The site chosen on this target posed an awkward chemical problem. Greasy and aromatic side chains lay along its helices, yet histidines, a glutamate, a lysine and an arginine sat right among them. A binder had to cover the greasy part without leaving the polar part poorly matched, and it had to do so with a small protein of only 63 residues. The target was a RiboL-PSP-HEPN domain-containing protein from Bacteria. Structures and outcomes here, whether a gain, a loss or no change, were all computed, and none was measured in a laboratory.

The target sequence was: MKSRQLNSQYQKITQLIKNTGISCGDNIELQGHWGKYICILAAGFLENAISEVYIPLVNSSSSPTVSNFTQKILEKIQNPKSSKFIEIAQSFKKEWGEELELFLSDENNRKDAIDSIMRNRHLIAHGKNTSISVVQVKEFLDKSVEVIDYIETQCGYNNSS

The starting binder, our first parent sequence, was: MKKLTKKDKEKLKAYKKIIKIFSDYNKDPKSQELLKEMQKAYDEKDIKALKKAHNKFFKYKSS

A model of the two together, with the target as the first chain:
């Protein structure tokens, strides 16, 4: 990822994941609560990633007035499932939405990774039971980072010429 | 009033760690208020109240 802020947030989450044994030991109930907390952090990371990825493009491509409006819209997005990621990409460029949908729907299960994080966040928010584990969150998070990297490429951030 | 079991002491040790981590990552006033409630339950060694406060914090962070 190009964003220093996103890389910092990702590193903090991965460090918490690495510390699961030290923090929870063999206590299954506390490991469950740890997994829920990590899932919420991962969901918040994905929410933050949408604005962090697109705001530089908006700032470089439009007037301060249009940039300010667009930034406020992007920052209001909550609980972005994979369909919201596609919708936003498509709002910038139809081809970006179509390409992103294909990337999300391939054999690497990136759509399921984002949707699982967001579904489990919804269950946690309503006090419902979830079986999501720290290991699953790590897998889903890493696949979600691939989506963020892909969007950055669509925006031209990886093209330094 | 039951004595704290070895399992209860392990739960409390892990909750102490979780409260510190949550406090370090959640500096907004409402998170700090909910974490103070969790810390109070920890100080009283009331595992039932601790679990209830923990769920309240999660409900807030997930909304």
């Amino acid at each position: 990822m190009k964003s220093r802020q996103l890389n910092s947030q990702y590193q903090k989450i991965t460090q918490l994941i690495k510390n699961t044994g030290i923090s929870c030991g063999d206590n299954i109930e506390l490991q469950g609560h740890w997994g829920k907390y990590i899932c919420i952090l991962a969901a918040g990371f994905l929410e933050n990633a949408i604005s962090e990825v697109y705001i530089p493009l908006v700032n470089s491509s439009s007037s301060p007035t249009v940039s300010n409006f667009t930034q406020k819209i992007l920052e209001k997005i909550q609980n972005p499932k994979s369909s919201k990621f596609i919708e936003i990409a498509q709002s910038f460029k139809k081809e970006w939405g179509e390409e992103l949908e294909l990337f999300l729907s391939d054999e690497n299960n990136r759509k399921d990774a984002i949707d699982s994080i967001m579904r489990n966040r919804h269950l946690i928010a309503h006090g419902k039971n979830t079986s999501i584990s720290v290991v699953q969150v790590k897998e889903f998070l890493d696949k979600s980072v691939e989506v963020i990297d892909y969007i950055e490429t669509q925006c031209g951030y990886n093209n330094s010429s | 009033m039951k004595k704290l079991t070895k399992k209860d002491k392990e739960k409390l040790k892990a909750y102490k760690k979780i409260i510190k981590i949550f406090s370090d990552y959640n500096k907004d006033p409402k998170s700090q208020e909910l974490l103070k409630e969790m810390q109070k339950a920890y100080d009283e060694k009331d595992i039932k109240a601790l679990k209830k406060a923990h769920n309240k914090f999660f409900k807030y962070k997930s909304s």

The binder met the target mainly through its first and third helices. On helix 1, I18 and I21 packed against the target's W34, while K11 formed a salt bridge with the target's E29. On helix 3, K51 paired with that same E29, H54 met the target's H33, and F58 sat among the target's H33, K36, Y37, I40 and I124. Each variant was compared with the parent sequence of its moment, and a change was carried forward only when the computed ranking improved.

The first variant carried K11T on helix 1, and computed binding went down. K11 had made a salt bridge with the target's E29; the new threonine could not be placed with confidence. Threonine has no charge, so the lost charge pair was a possible reason in this parent, which stayed unchanged.

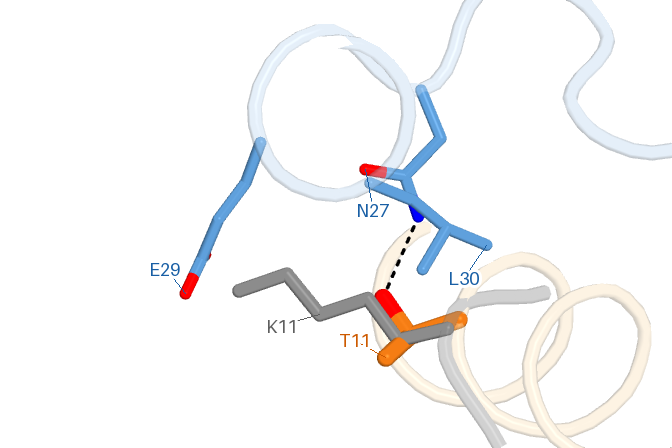
Close-up of K11T, with the old side chain in gray, the new one in orange, and the target's N27, E29 and L30 in blue. Only one of the repeated predictions is pictured each time, with dashes for its possible hydrogen bonds; some don't hold up in repeat predictions, and the text doesn't count them.

Next came S62A, near the end of helix 3, and it was predicted to be harmless, with no real movement either way. S62 had packed on the target's I124 and A125. A62 kept both, also reached I40, and its backbone hydrogen-bonded to the target's R121. Alanine is about as small as serine, which probably explains the easy swap. The change was not carried forward.

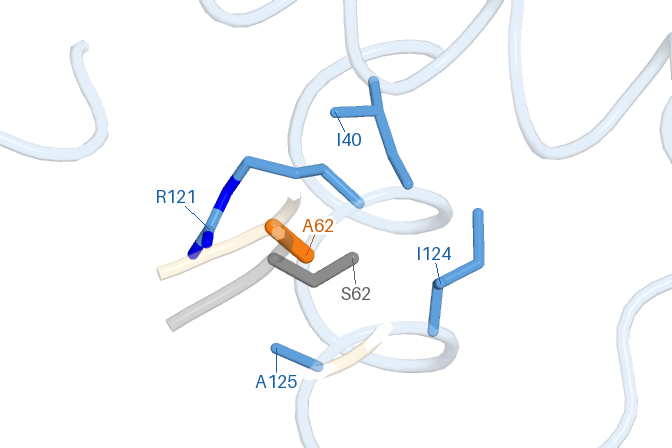
Close-up of S62A beside the target's I40, R121, I124 and A125.

K17H, on helix 1, was predicted to be harmful. The side chain of K17 had hydrogen-bonded to the backbone of the target's I22, and no reliable position was found for H17. Histidine is shorter than lysine, so it may simply not have reached. The parent sequence stood.

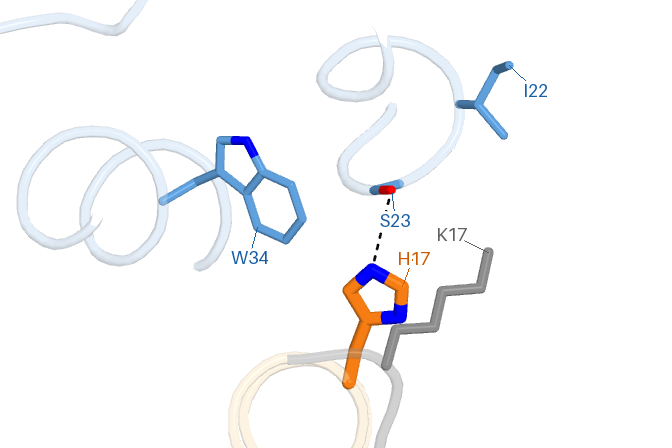
Close-up of K17H near the target's I22, S23 and W34.

With H54F, on helix 3, computed binding went up by a large margin. H54 had both hydrogen-bonded to and packed on the target's H33; F54 kept only the packing. Elsewhere, the binder's Y15 gained hydrogen bonds to the target's E29 and H33, and K51 now packed on E29. Phenylalanine's nonpolar ring may have suited this packing better than a second histidine did. H54F went into the parent sequence.

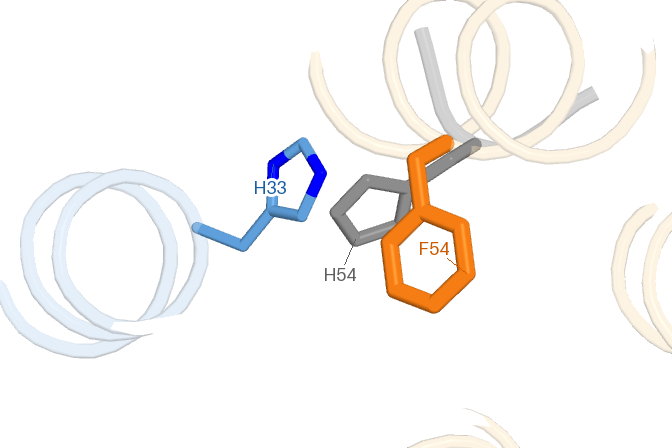
Close-up of H54F against the target's H33.

On that new parent, F58H was tried on helix 3, and computed binding went down. F58 had packed on the target's H33, K36, Y37 and I40. H58 held on to the first three and added a hydrogen bond to H33, but lost I40. A likely reason is that histidine is more polar than phenylalanine, a poor trade beside greasy I40. F58 stayed.

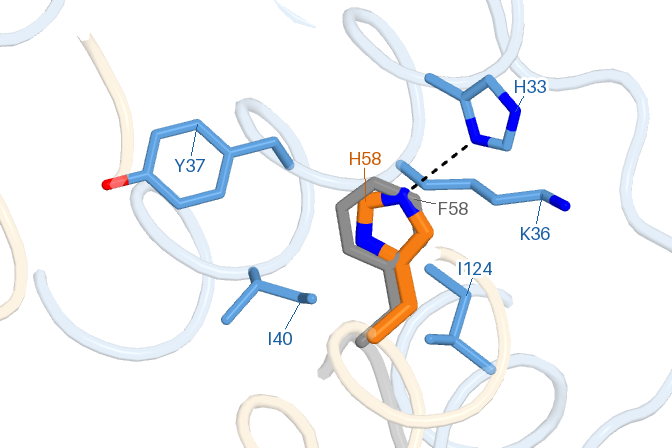
Close-up of F58H among the target's H33, K36, Y37, I40 and I124.

The next variant paired N26Y, in the loop after helix 1, with F58Y, and the pair was predicted to be strongly harmful. N26 had hydrogen-bonded to the target's Y37, and F58 had packed on H33, K36, Y37 and I40. Neither new tyrosine could be positioned with confidence. Tyrosine adds bulk at 26 and a polar hydroxyl at 58, and either might have hurt; the pair could not say which. Both changes were dropped.

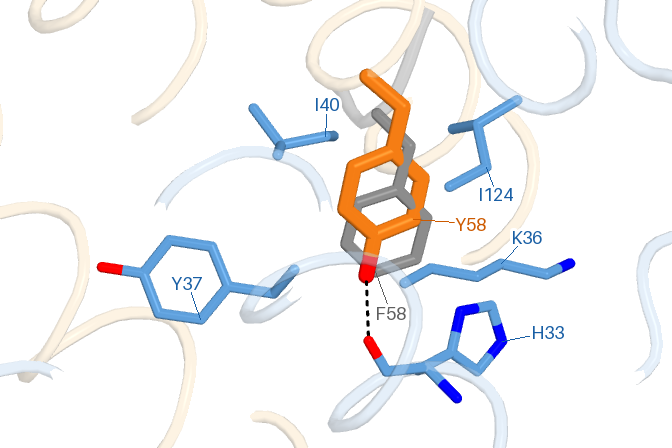
Close-up of F58Y among the target's H33, K36, Y37, I40 and I124.

A14I, on helix 1, sent computed binding down. A14 had packed on the target's L30, and so did I14, but the neighboring I18 lost its own contact with L30. Isoleucine is much larger than alanine, so it may have taken room that I18 had been using. The parent sequence kept A14.

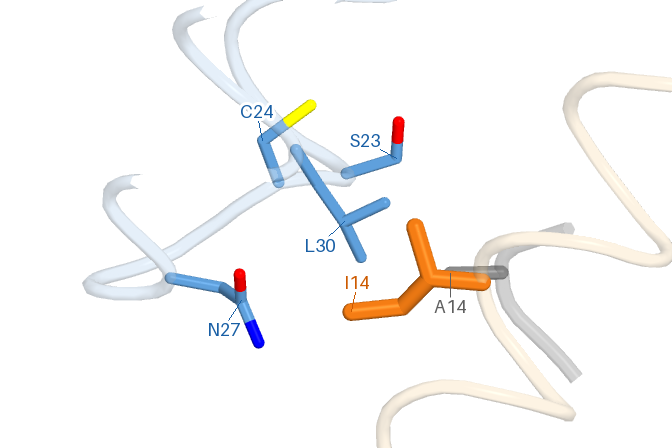
Close-up of A14I near the target's S23, C24, N27 and L30.

K11T then returned, this time in the parent that carried F54, and computed binding went up. Once more the salt bridge to the target's E29 disappeared, and T11 made only slight contact with N27. By now Y15 and K51 also touched E29, so the charge of K11 may have mattered less. That could explain why the loss was tolerated, but the contacts did not explain a gain. The lesson was that the same change can swing either way as its surroundings change. K11T joined H54F in the parent sequence.

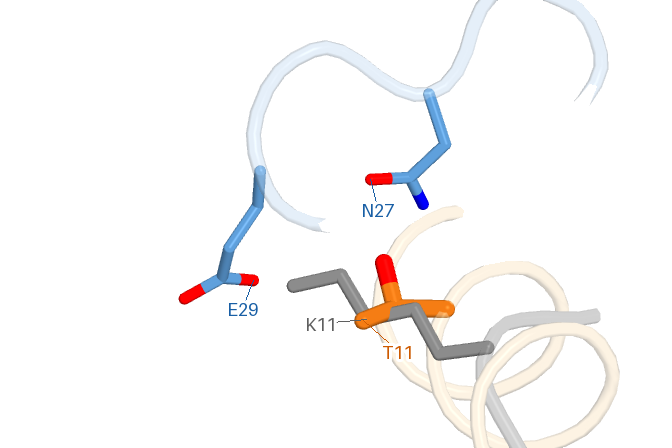
Close-up of K11T near the target's N27 and E29.

I21Y on helix 1 and F54N on helix 3 were tried together, and computed binding fell a long way. I21 had packed on the target's W34 and F54 on H33; neither replacement found a confident position. Asparagine is small and polar, a plausible mismatch for the packing role at 54, though I21Y could equally have been to blame. Neither was kept.

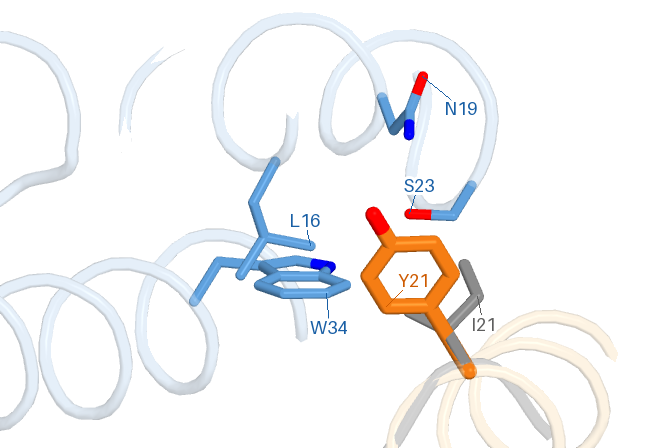
Close-up of I21Y, laid onto the earlier design's pose, with the target's L16, N19, S23 and W34.

I18E, on helix 1, was predicted to be harmful. I18 had packed on the target's L30 and W34. E18 touched both, added H33, and even hydrogen-bonded to H33 and W34, while Y15 lost its hydrogen bond to H33. More contacts did not mean a better prediction here; a charged side chain beside greasy L30 and W34 probably cost more than it earned. The parent sequence held.

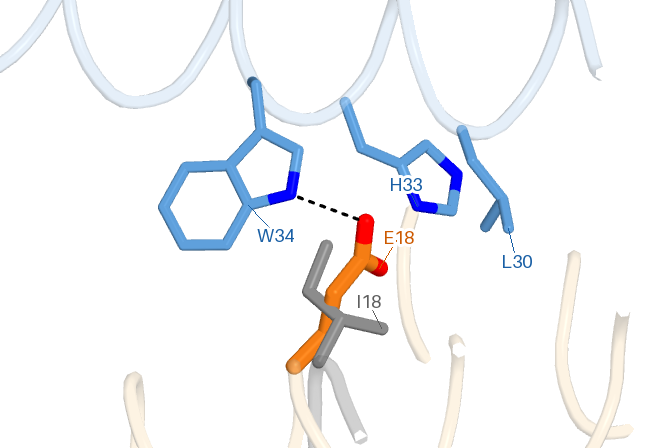
Close-up of I18E beside the target's L30, H33 and W34.

F58W and K59W, neighbors on helix 3, came as a pair, and computed binding dropped heavily. F58 had packed on the target's H33, K36, Y37 and I40, while K59 had only brushed I124 and A125. Neither tryptophan could be placed reliably. Tryptophan is bigger than either residue it replaced, so crowding was a fair guess, but not one that could be pinned to a single position. Both were discarded.

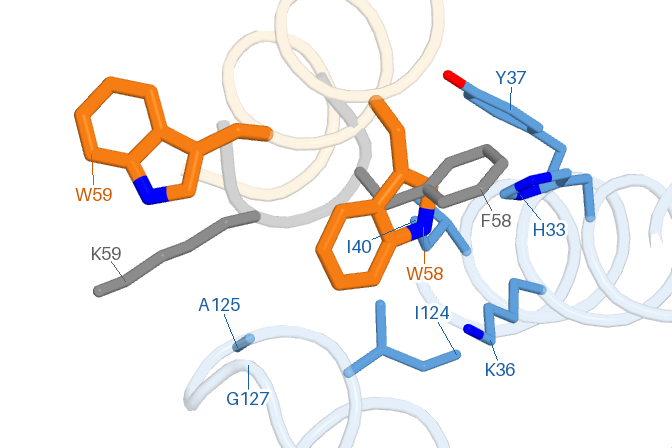
Close-up of F58W and K59W with the target's H33, K36, Y37, I40, I124, A125 and G127.

K51H and S62A, both on helix 3, were then combined, and the pair was predicted to be helpful. K51 had packed on the target's E29; H51 packed on E29 and H33 and hydrogen-bonded to E29. S62 gave up its side chain's hydrogen bond to the backbone of A125, but A62 kept the packing on I40, I124 and A125 and the backbone hydrogen bond to R121. S62A alone had been neutral in the starting design, which hinted that K51H mattered more, without proving it in this parent. Both changes were carried forward.

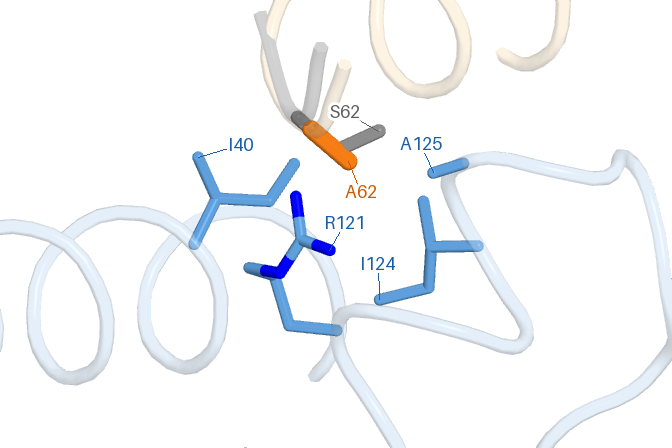
Close-up of S62A beside the target's I40, R121, I124 and A125.

S23N on helix 1 and F58L on helix 3 made up the next variant, and computed binding went down. Position 23 had no steady contact with the target before or after. L58 packed on the same four target residues as F58: H33, K36, Y37 and I40. Y15, however, lost its packing on H33 and its hydrogen bonds to E29 and H33. Leucine lacks an aromatic ring, a possible reason, though S23N was there too. The parent sequence did not change.

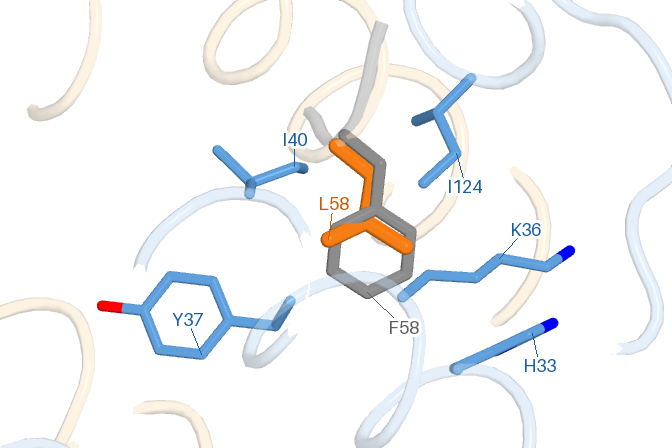
Close-up of F58L among the target's H33, K36, Y37, I40 and I124.

I18E was tried again in the newer parent, and this time computed binding fell sharply. I18 had packed on the target's W34; E18 packed on L30, H33 and W34 and hydrogen-bonded to H33. In exchange, Y15 lost its hydrogen bonds to E29 and H33, and H51 lost its own to E29. The mismatch of charge with a greasy surface remained the simplest reading. I18 stayed.

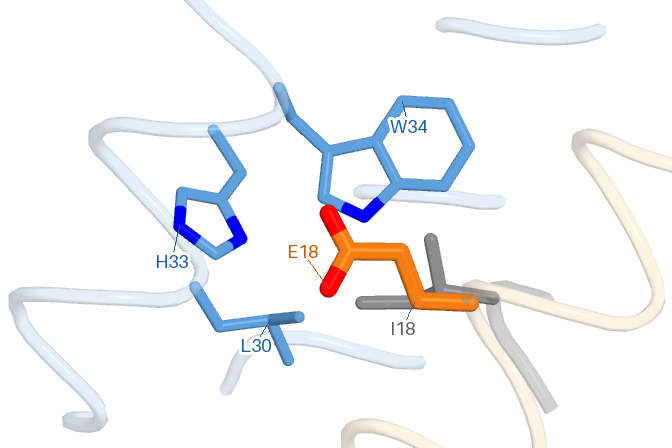
Close-up of I18E beside the target's L30, H33 and W34.

I18W and F57Y, on helices 1 and 3, went in together and were predicted to be strongly harmful. W18 reached further than I18, packing on the target's C24, L30 and H33 as well as W34. Y57, though, only grazed the target's Y37, where F57 had packed, and contacts from Y15 to E29 and from F54 to H33 were lost. Tryptophan's size may have disturbed its neighbors, but the two changes were never separated. Both were set aside.

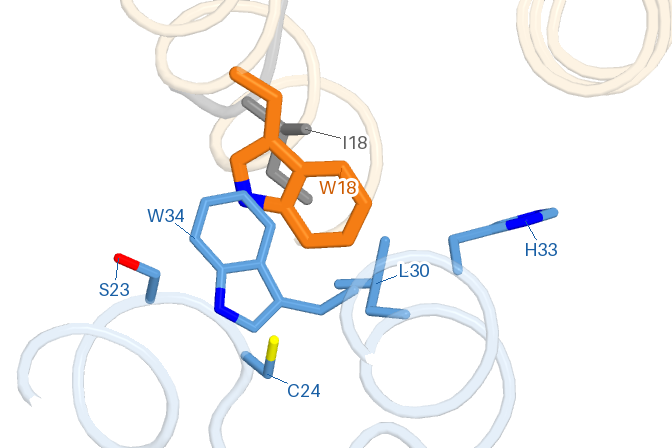
Close-up of I18W with the target's S23, C24, L30, H33 and W34.

I18E was next joined to F58L, and computed binding again went far down. E18 packed on the target's L30 and W34 and hydrogen-bonded to W34, L58 kept all four contacts of F58, and Y15 lost its hydrogen bond to H33. I18E had already done badly alone in this parent, so a charge at 18 was a likely part of the trouble; the share owed to F58L stayed open. The parent sequence was untouched.

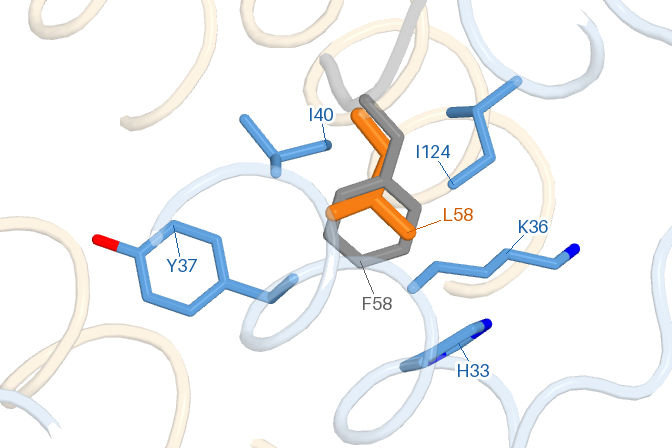
Close-up of F58L among the target's H33, K36, Y37, I40 and I124.

F58L by itself was predicted to be harmful, and by a large margin. L58 again packed on the target's H33, K36, Y37 and I40, just as F58 had. What went missing lay elsewhere: the hydrogen bonds from Y15 to E29 and from N55 to K36. With nothing else changed, the loss belonged to F58L, and the missing aromatic ring was the likeliest cause. F58 was retained.

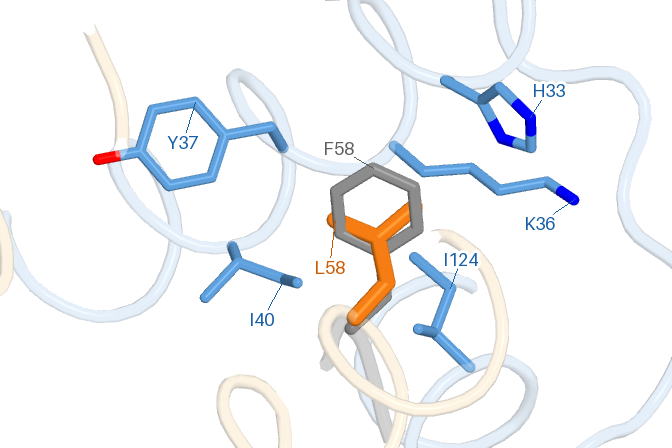
Close-up of F58L among the target's H33, K36, Y37, I40 and I124.

K59E, next door on helix 3, reversed a charge and was predicted to be harmless. K59 had packed on the target's A125, and E59 packed on G127 instead. Neither of those target residues carries a side-chain charge, which may be why the sign hardly mattered. With no gain, K59 remained in the parent sequence.

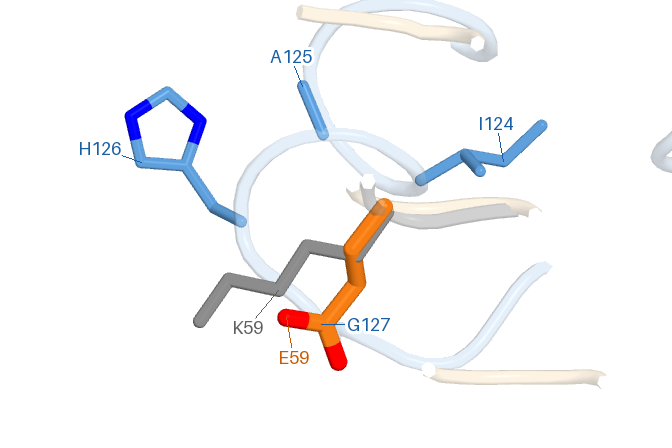
Close-up of K59E near the target's I124, A125, H126 and G127.

A62V, on helix 3, sent computed binding far down. V62 kept every contact of A62, including the backbone hydrogen bond to the target's R121, and packed on R121 as well. Away from the change, H51 lost its packing on E29. Valine is bulkier than alanine, so crowding was the likely reason. A62 stayed.

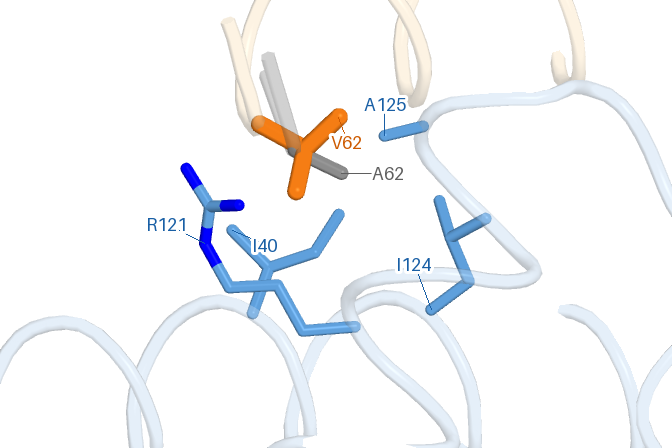
Close-up of A62V beside the target's I40, R121, I124 and A125.

That left the parent sequence with K11T, K51H, H54F and S62A as the best design, and its computed binding was far above that of the start.

The final binder sequence was: MKKLTKKDKETLKAYKKIIKIFSDYNKDPKSQELLKEMQKAYDEKDIKALHKAFNKFFKYKAS

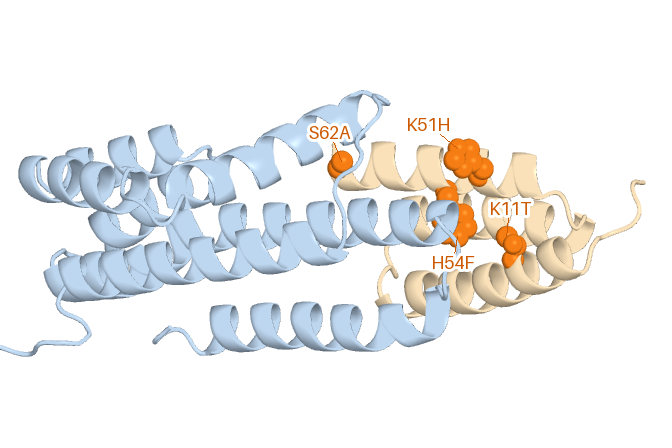
The whole final complex, with the target in pale blue, the binder in pale orange, and the side chains that differ from the start as orange spheres.

So what did the predictions say this target wants from a binder? Above all, they favored phenylalanine at 58, facing the target's H33, K36, Y37 and I40. Leucine alone fell far, histidine alone fell too, and tyrosine and tryptophan failed in company with other changes. At 54 they favored another phenylalanine, packing on the target's H33; asparagine did badly there, but only alongside I21Y.

On helix 1, they favored a greasy, uncharged side chain at 18 against the target's W34. Glutamate lost every time, even when it gained contacts, and tryptophan lost in a pair. Isoleucine at 21 looked worth keeping for the same W34, with less certainty. Position 14 favored a small residue, and 17 favored lysine, which could reach the backbone of the target's I22.

Around the target's E29, the final design used Y15 and H51, both able to hydrogen-bond to it. The support for H51 came from a pair, so it is good but not conclusive. Threonine at 11 was favored only once F54 was in place. Position 62 favored something small: serine and alanine were equal in the starting design, and valine was too much. Position 59 accepted either charge, while tryptophan there was tried only beside F58W.

The things to avoid, by these predictions, were charge against W34, bulk at 14 and 62, and any trade of the phenylalanine at 58. And a longer list of contacts was no promise of a better computed result.